# Shaping a nanobody against a biotin/lipoyl-containing protein

The target is a biotin/lipoyl-containing protein from Bacillota.

Target sequence: MRKFNINVNGTMYEVDVEEVGGDAPVRPSVQAAKPAPKAATPKKQTPKAAVVEGQVDIKSPMPGSIFKINVSENETVEAGQVLLILEAMKMENEIVAPQAGTVSKIMVNEGVSVNTGDQLVIIE

Starting nanobody, numbered sequentially along the chain: QVQLQESGGGLVQAGGSLRLSCAASGRADSLKIMGWFRQAPGKEREFVAAVMVDYDVTYYADSVKGRFTISRDNAKNTVFLQMNSLKPEDTAVYYCAGNNYYVILKHDSAVDYWGKGTQVTVSS

Co-folded model of the target and the binder:
Amino acid sequence: MRKFNINVNGTMYEVDVEEVGGDAPVRPSVQAAKPAPKAATPKKQTPKAAVVEGQVDIKSPMPGSIFKINVSENETVEAGQVLLILEAMKMENEIVAPQAGTVSKIMVNEGVSVNTGDQLVIIE
Amino acid sequence: QVQLQESGGGLVQAGGSLRLSCAASGRADSLKIMGWFRQAPGKEREFVAAVMVDYDVTYYADSVKGRFTISRDNAKNTVFLQMNSLKPEDTAVYYCAGNNYYVILKHDSAVDYWGKGTQVTVSS
Repeated sequence: MRKFNINVNGTMYEVDVEEVGGDAPVRPSVQAAKPAPKAATPKKQTPKAAVVEGQVDIKSPMPGSIFKINVSENETVEAGQVLLILEAMKMENEIVAPQAGTVSKIMVNEGVSVNTGDQLVIIE
Repeated sequence: QVQLQESGGGLVQAGGSLRLSCAASGRADSLKIMGWFRQAPGKEREFVAAVMVDYDVTYYADSVKGRFTISRDNAKNTVFLQMNSLKPEDTAVYYCAGNNYYVILKHDSAVDYWGKGTQVTVSS
């Protein structure tokens, strides 16, 4: 029994799916019941680092995106040193260390969007 | 809310000195950086100097380095700008500025609070 299909351009098609392997989704019109392959994503996931005594919590002054991170974790910084650059409304805003210390944690990556008050860096 | 009030402006001869004051009231404890901008007639407002309220970290525009000194009196929530060796090109309205975050006060976008401005006129 030969079976044949011809691909057709410009026209709808006359598909011959006699060879459909059954890997297709069972419900092609399924939209509401999407089977999340991973566990449900947390609704809001703003990682929050605990701030211990002696640490300084550096927060975003405004909504924007992280343009550049000038420091690394465990790096020693001085007061007034630029930690990162926040781009807001196409202006670069330099976020600085208020005191000398060591970068304990960097809470963001370059290119990430942030809101006012989001943690950026923790200095100990 | 924070209120910023400038004083000390006036008319002075070239080569003279003036001392500007900016008193912060209201929720002044929330300020992290205070500073000064100036706007000459027909020019864009430009950064002059800034200081961290709780730390001894200062920033100056190149045009005023060595001539202007910013200082603070934390007991009175007051910032001062000592202007020495004044030139006619220093003629401008001087604005006190402040913010609640550790972001350098180099752009208007980094300023959370503005003063009303005080006129400084340097005659030749």

All structures and binding outcomes here come from a model, and none has been measured.

## CDR2 and the target's loops

The first design makes the replacement M52K in the nanobody's CDR2, where Met52 rests against target Val96 and Pro98. Predicted binding is sharply reduced. The model cannot place the binder reliably, probably because a charge is costly against these nonpolar residues. The starting sequence remains the incumbent, the best design so far.

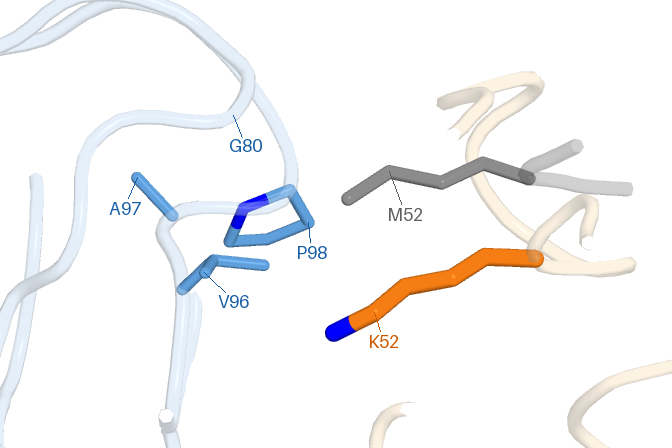
M52K near target Val96 and Pro98, with the old side chain gray, the new one orange and the target's residues blue. Only one of the repeated predictions is pictured each time, with dashes for its possible hydrogen bonds; the text goes by what most predictions agree on, which may be fewer bonds.

Next come Y59P and Y101S. Binder Tyr59 hydrogen-bonds to the backbone of target Gly80, while Tyr101, in CDR3, lies against target Ser60 and Pro61. The modelled interaction gets much weaker, and both are dropped. No dependable complex emerges. Proline cannot donate that hydrogen bond and serine offers little packing surface, so either could be responsible.

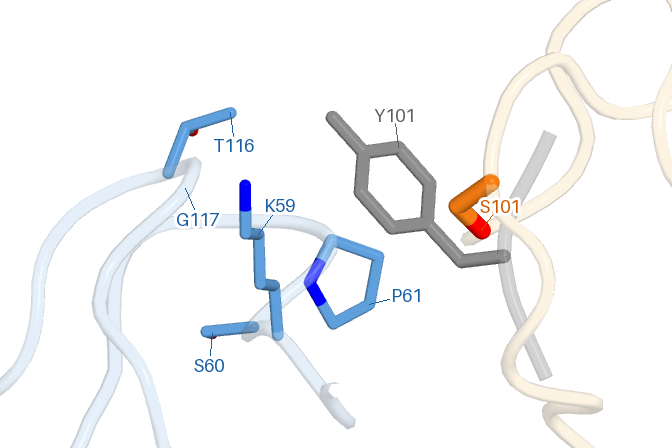
Y101S beside target Lys59, Ser60 and Pro61.

## CDR3 along the target's strand

Y101D is paired with I104K. Binder Tyr101 covers target Ser60 and Pro61; binder Ile104 touches target Glu94 and Val96 and shares a backbone hydrogen bond with Glu94. Predicted binding is essentially unchanged, so the incumbent stays.

Lys104 keeps isoleucine's contacts and adds a salt bridge to Glu94, while Asp101 touches only Pro61. Elsewhere, binder Tyr55 gains a hydrogen bond to the backbone of target Pro98, and binder Tyr59 loses its bond to Gly80. The gains and losses may cancel.

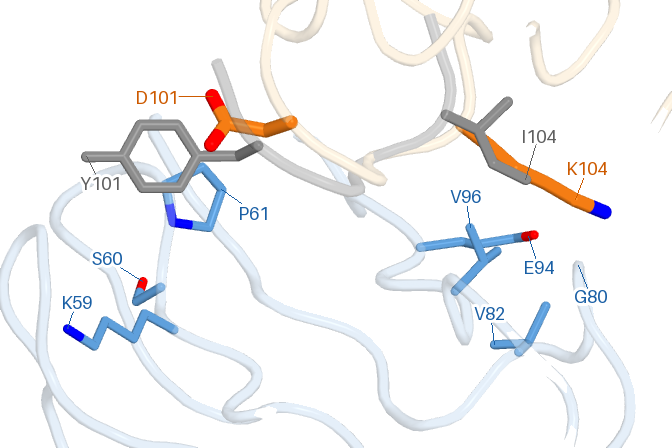
Y101D and I104K with target Ser60, Pro61, Glu94 and Val96.

V103T alters a binder valine nestled among target Pro61, Asn93 and Ile95. By the model, this design is less likely to bind, and valine stays. The binder's placement becomes uncertain. Threonine has nearly the same shape, which suggests that its hydroxyl is unwelcome in this largely nonpolar spot.

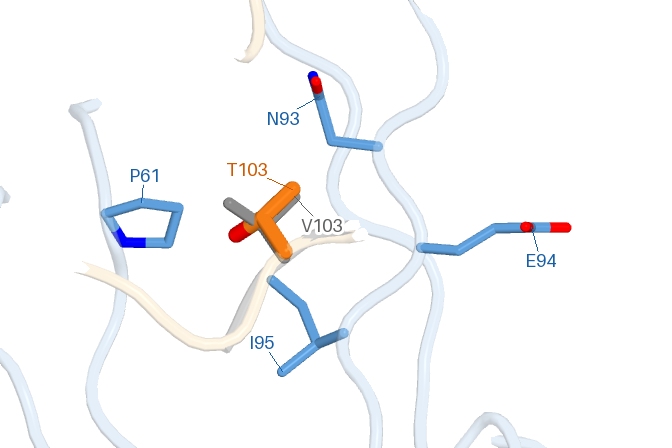
V103T among target Pro61, Asn93 and Ile95.

N99T changes a CDR3 asparagine with no lasting target contact. Predicted binding is improved, and this design becomes the incumbent. Thr99 makes no lasting contact either, so the contacts do not explain the gain.

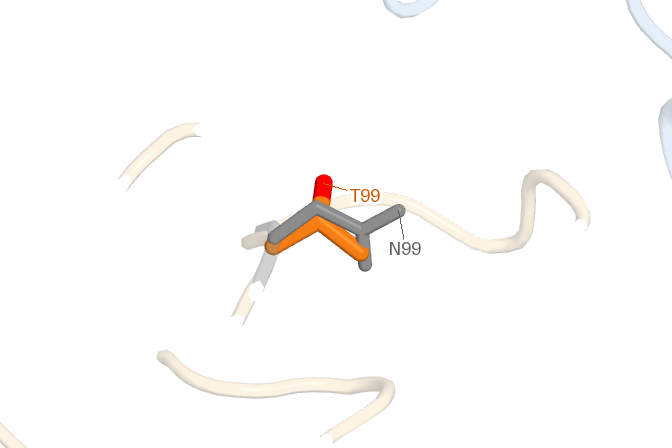
N99T, with no target residue close enough to draw.

Y101P and A110L arrive together. Binder Tyr101 sits on target Ser60 and Pro61, and binder Ala110 just grazes target Met62 and Asn93. The design is far less likely to bind, by the model, and is discarded. It has no convincing bound arrangement. Proline may distort CDR3, or leucine may crowd the interface.

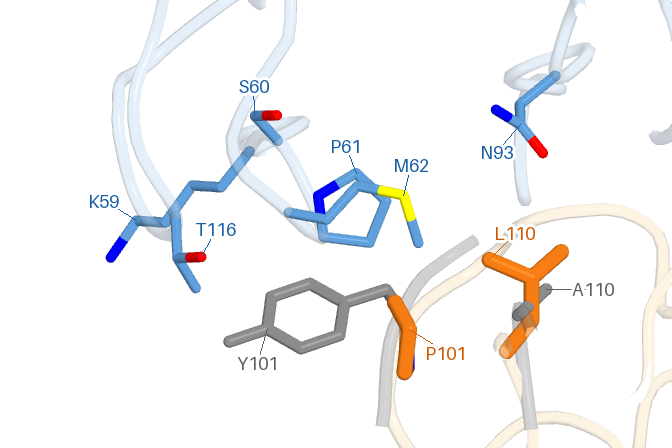
Y101P and A110L near target Pro61, Met62 and Asn93.

## Around target Pro98

Y55G removes a CDR2 side chain that leans on target Pro98 and Gln99 and hydrogen-bonds to the latter. The modelled interaction gets stronger, and Gly55 is carried forward. It has no persistent target contact, so direct interactions cannot account for this. Perhaps glycine lets the loop turn with less strain.

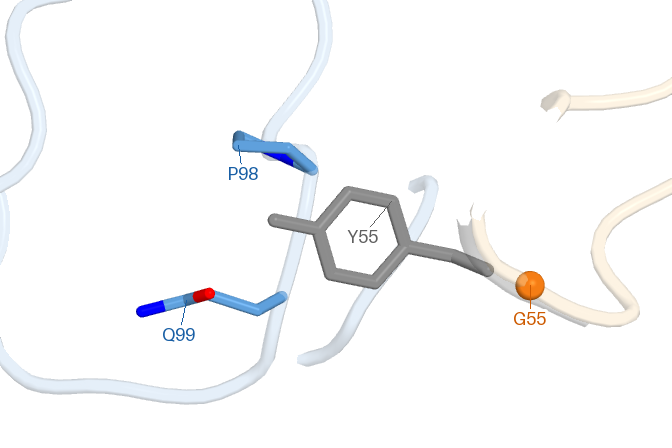
Y55G beside target Pro98 and Gln99.

The next design combines M52L and D54S. Binder Met52 touches target Val96 and Pro98, whereas Asp54 has no regular partner on the target. Predicted binding is improved, and both replacements join the incumbent. Leu52 rests on Pro98, and Ser54 hydrogen-bonds to that proline's backbone. Leucine's fit, the new bond or the removal of a charge could each contribute.

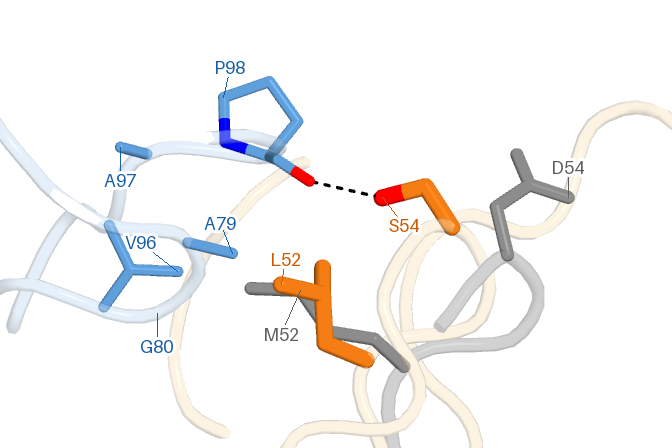
M52L and D54S near target Val96, Ala97 and Pro98.

L52I and S54F revisit those binder residues, both now in contact with target Pro98. The modelled interaction weakens, so the incumbent stands. Ile52 still meets Pro98, but Phe54 loses the hydrogen bond and finds no steady contact. A bulky ring may suit this loop poorly, though isoleucine's branching could also matter.

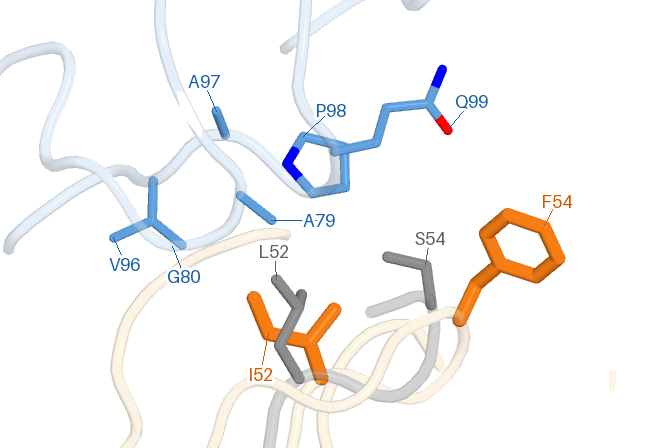
L52I and S54F near target Val96, Pro98 and Gln99.

Y102I replaces a CDR3 tyrosine that spans target Ile58, Val96 and Pro98 and pairs its backbone with that of Val96. Predicted binding is greatly reduced, and Tyr102 is retained. The model no longer settles on a complex. A short, branched side chain probably cannot cover this hydrophobic patch as a ring does.

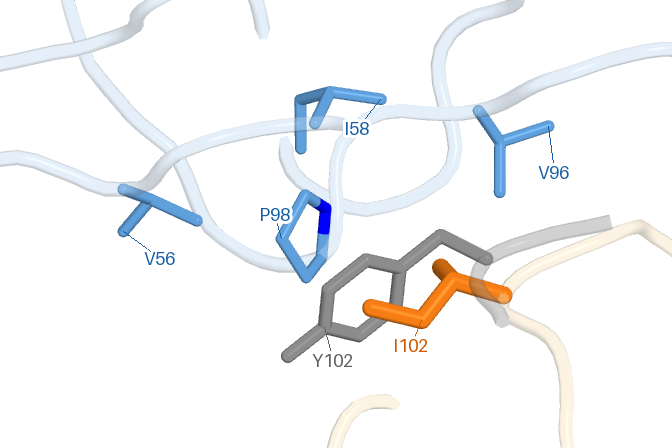
Y102I against target Ile58, Val96 and Pro98.

Another design joins S54F with Y102F. Binder Ser54 bonds to the backbone of target Pro98, and Tyr102 covers the same hydrophobic patch. The model rates the pair less likely to bind, and neither is kept. Phe102 preserves the tyrosine's contacts, while Phe54 again lacks a partner. Suspicion falls on S54F, although it is not tested alone and the tyrosine hydroxyl may matter too.

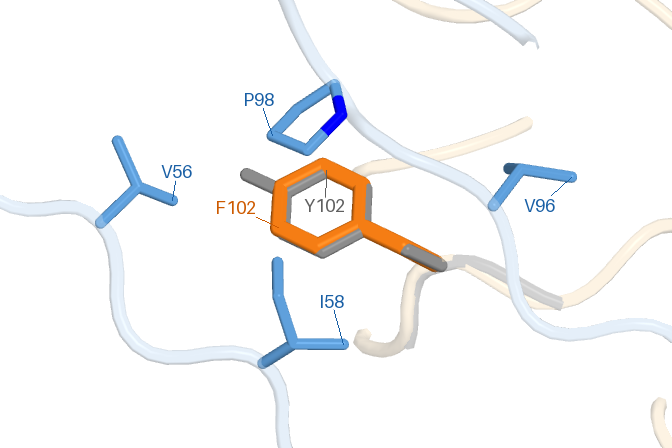
Y102F against target Ile58, Val96 and Pro98.

## The Met91–Val96 strand and Gly80 loop of the target

K106A removes the CDR3 lysine that forms a salt bridge with target Glu94. Predicted binding is reduced, so lysine stays. Ala106 has no stable contact with the target, and the missing charge pair is the likely cause.

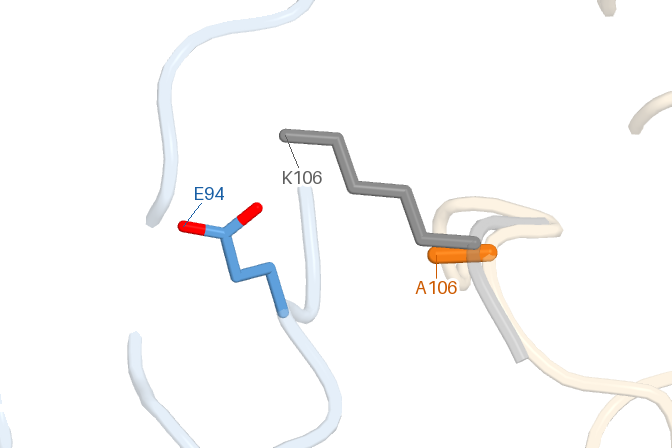
K106A opposite target Glu94.

Y59N shortens the binder side chain that hydrogen-bonds to the backbone of target Gly80. The result is a weaker modelled interaction, and the incumbent holds. Asn59 makes no sustained contact. Asparagine can donate hydrogen bonds, but is probably too short to reach.

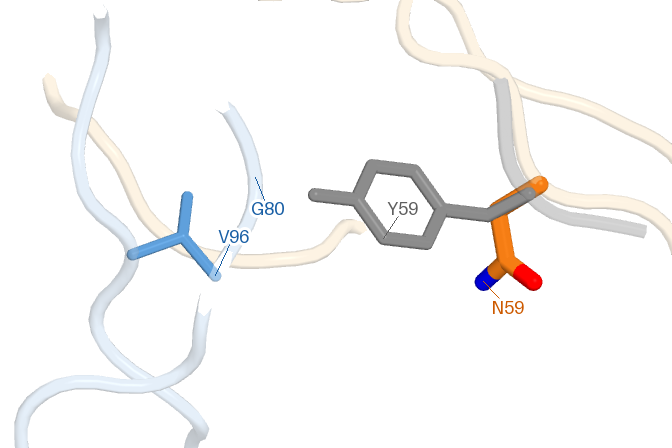
Y59N near target Gly80 and Val96.

I33F and H107F introduce phenylalanines into CDR1 and CDR3. Binder Ile33 only brushes target Val96; binder His107 lies on target Met91 and hydrogen-bonds to the backbone of Glu92. This design is more likely to bind, by the model, and becomes the incumbent.

Phe33 now presses against Val96, and Phe107 stays on Met91. The bond to Glu92 disappears, as does the one from binder Ser54 to target Pro98. Better nonpolar packing plausibly outweighs those losses, though neither replacement can be credited alone.

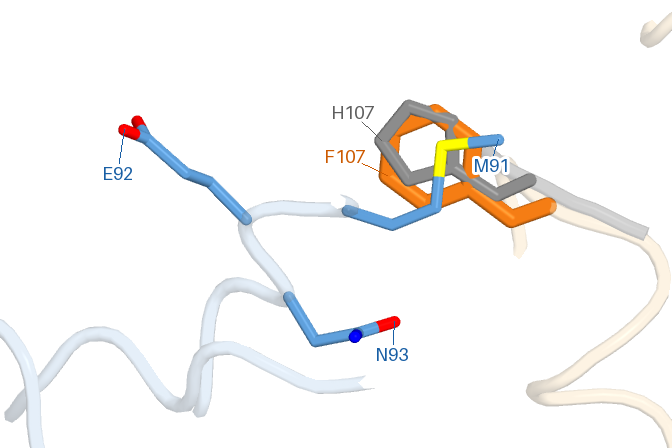
H107F beside target Met91, Glu92 and Asn93.

Y59R comes with V103I. Binder Tyr59 bonds to the backbone of target Gly80, and binder Val103 sits among target Pro61, Asn93 and Ile95. Predicted binding is reduced, and the pair is set aside. Both new residues keep those partners, so the contacts leave the result unexplained. Arginine's charge or isoleucine's extra bulk might be unfavorable.

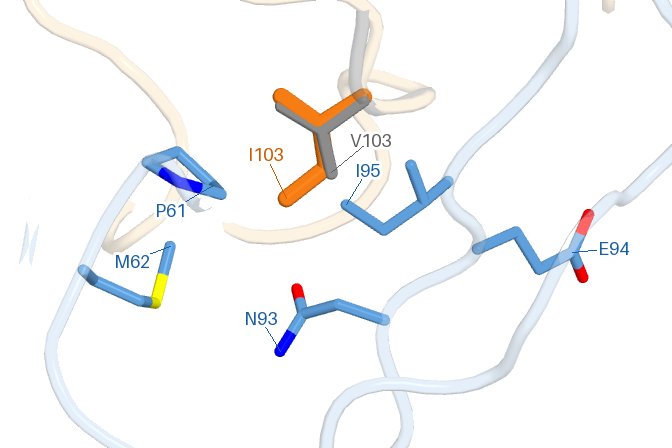
V103I among target Pro61, Asn93 and Ile95.

## The whole interface

The best design carries I33F, M52L, D54S, Y55G, N99T and H107F. Its predicted binding is much improved over the start, and its interface is modelled with confidence.

Final sequence: QVQLQESGGGLVQAGGSLRLSCAASGRADSLKFMGWFRQAPGKEREFVAAVLVSGDVTYYADSVKGRFTISRDNAKNTVFLQMNSLKPEDTAVYYCAGTNYYVILKFDSAVDYWGKGTQVTVSS

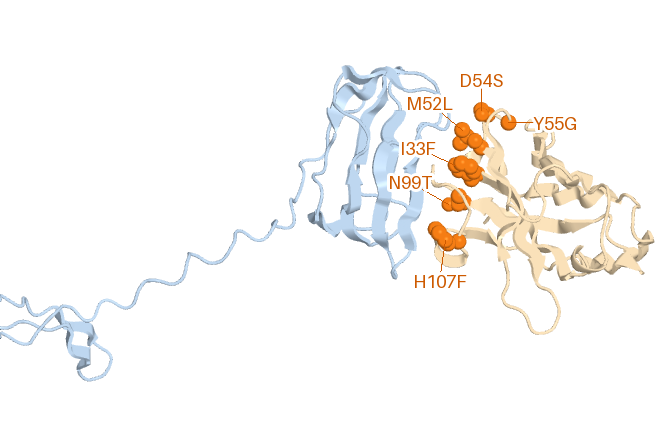
The final complex, with the target pale blue, the binder pale orange and side chains that differ from the start as orange spheres.

The predictions favor a CDR3 that runs along the target's strand, with binder Tyr102 and Ile104 making backbone hydrogen bonds to target Val96 and Glu94. Around that pairing, they favor an aromatic ring at binder position 102, a compact nonpolar valine at 103, and a lysine at 106 to meet Glu94. Binder Tyr101 covers target Lys59 through Pro61, although aspartate is tolerated there alongside I104K.

Nonpolar contacts extend this core: binder Phe33 on target Val96, Leu52 on Pro98, Val57 on Ala79 and Gly80, and Phe107 on Met91. In CDR2, the model prefers a tyrosine at 59 that reaches the target's backbone, and small residues at 54 and 55. It also prefers binder Thr99, for reasons the contacts do not reveal.

The predictions argue against lysine at binder position 52, a polar group at 103, and shorter side chains at 59 or 106, or one without a ring at 102. Phenylalanine at 54, proline at 59 or 101, and leucine at 110 also look risky, though each appears only in combination with another replacement.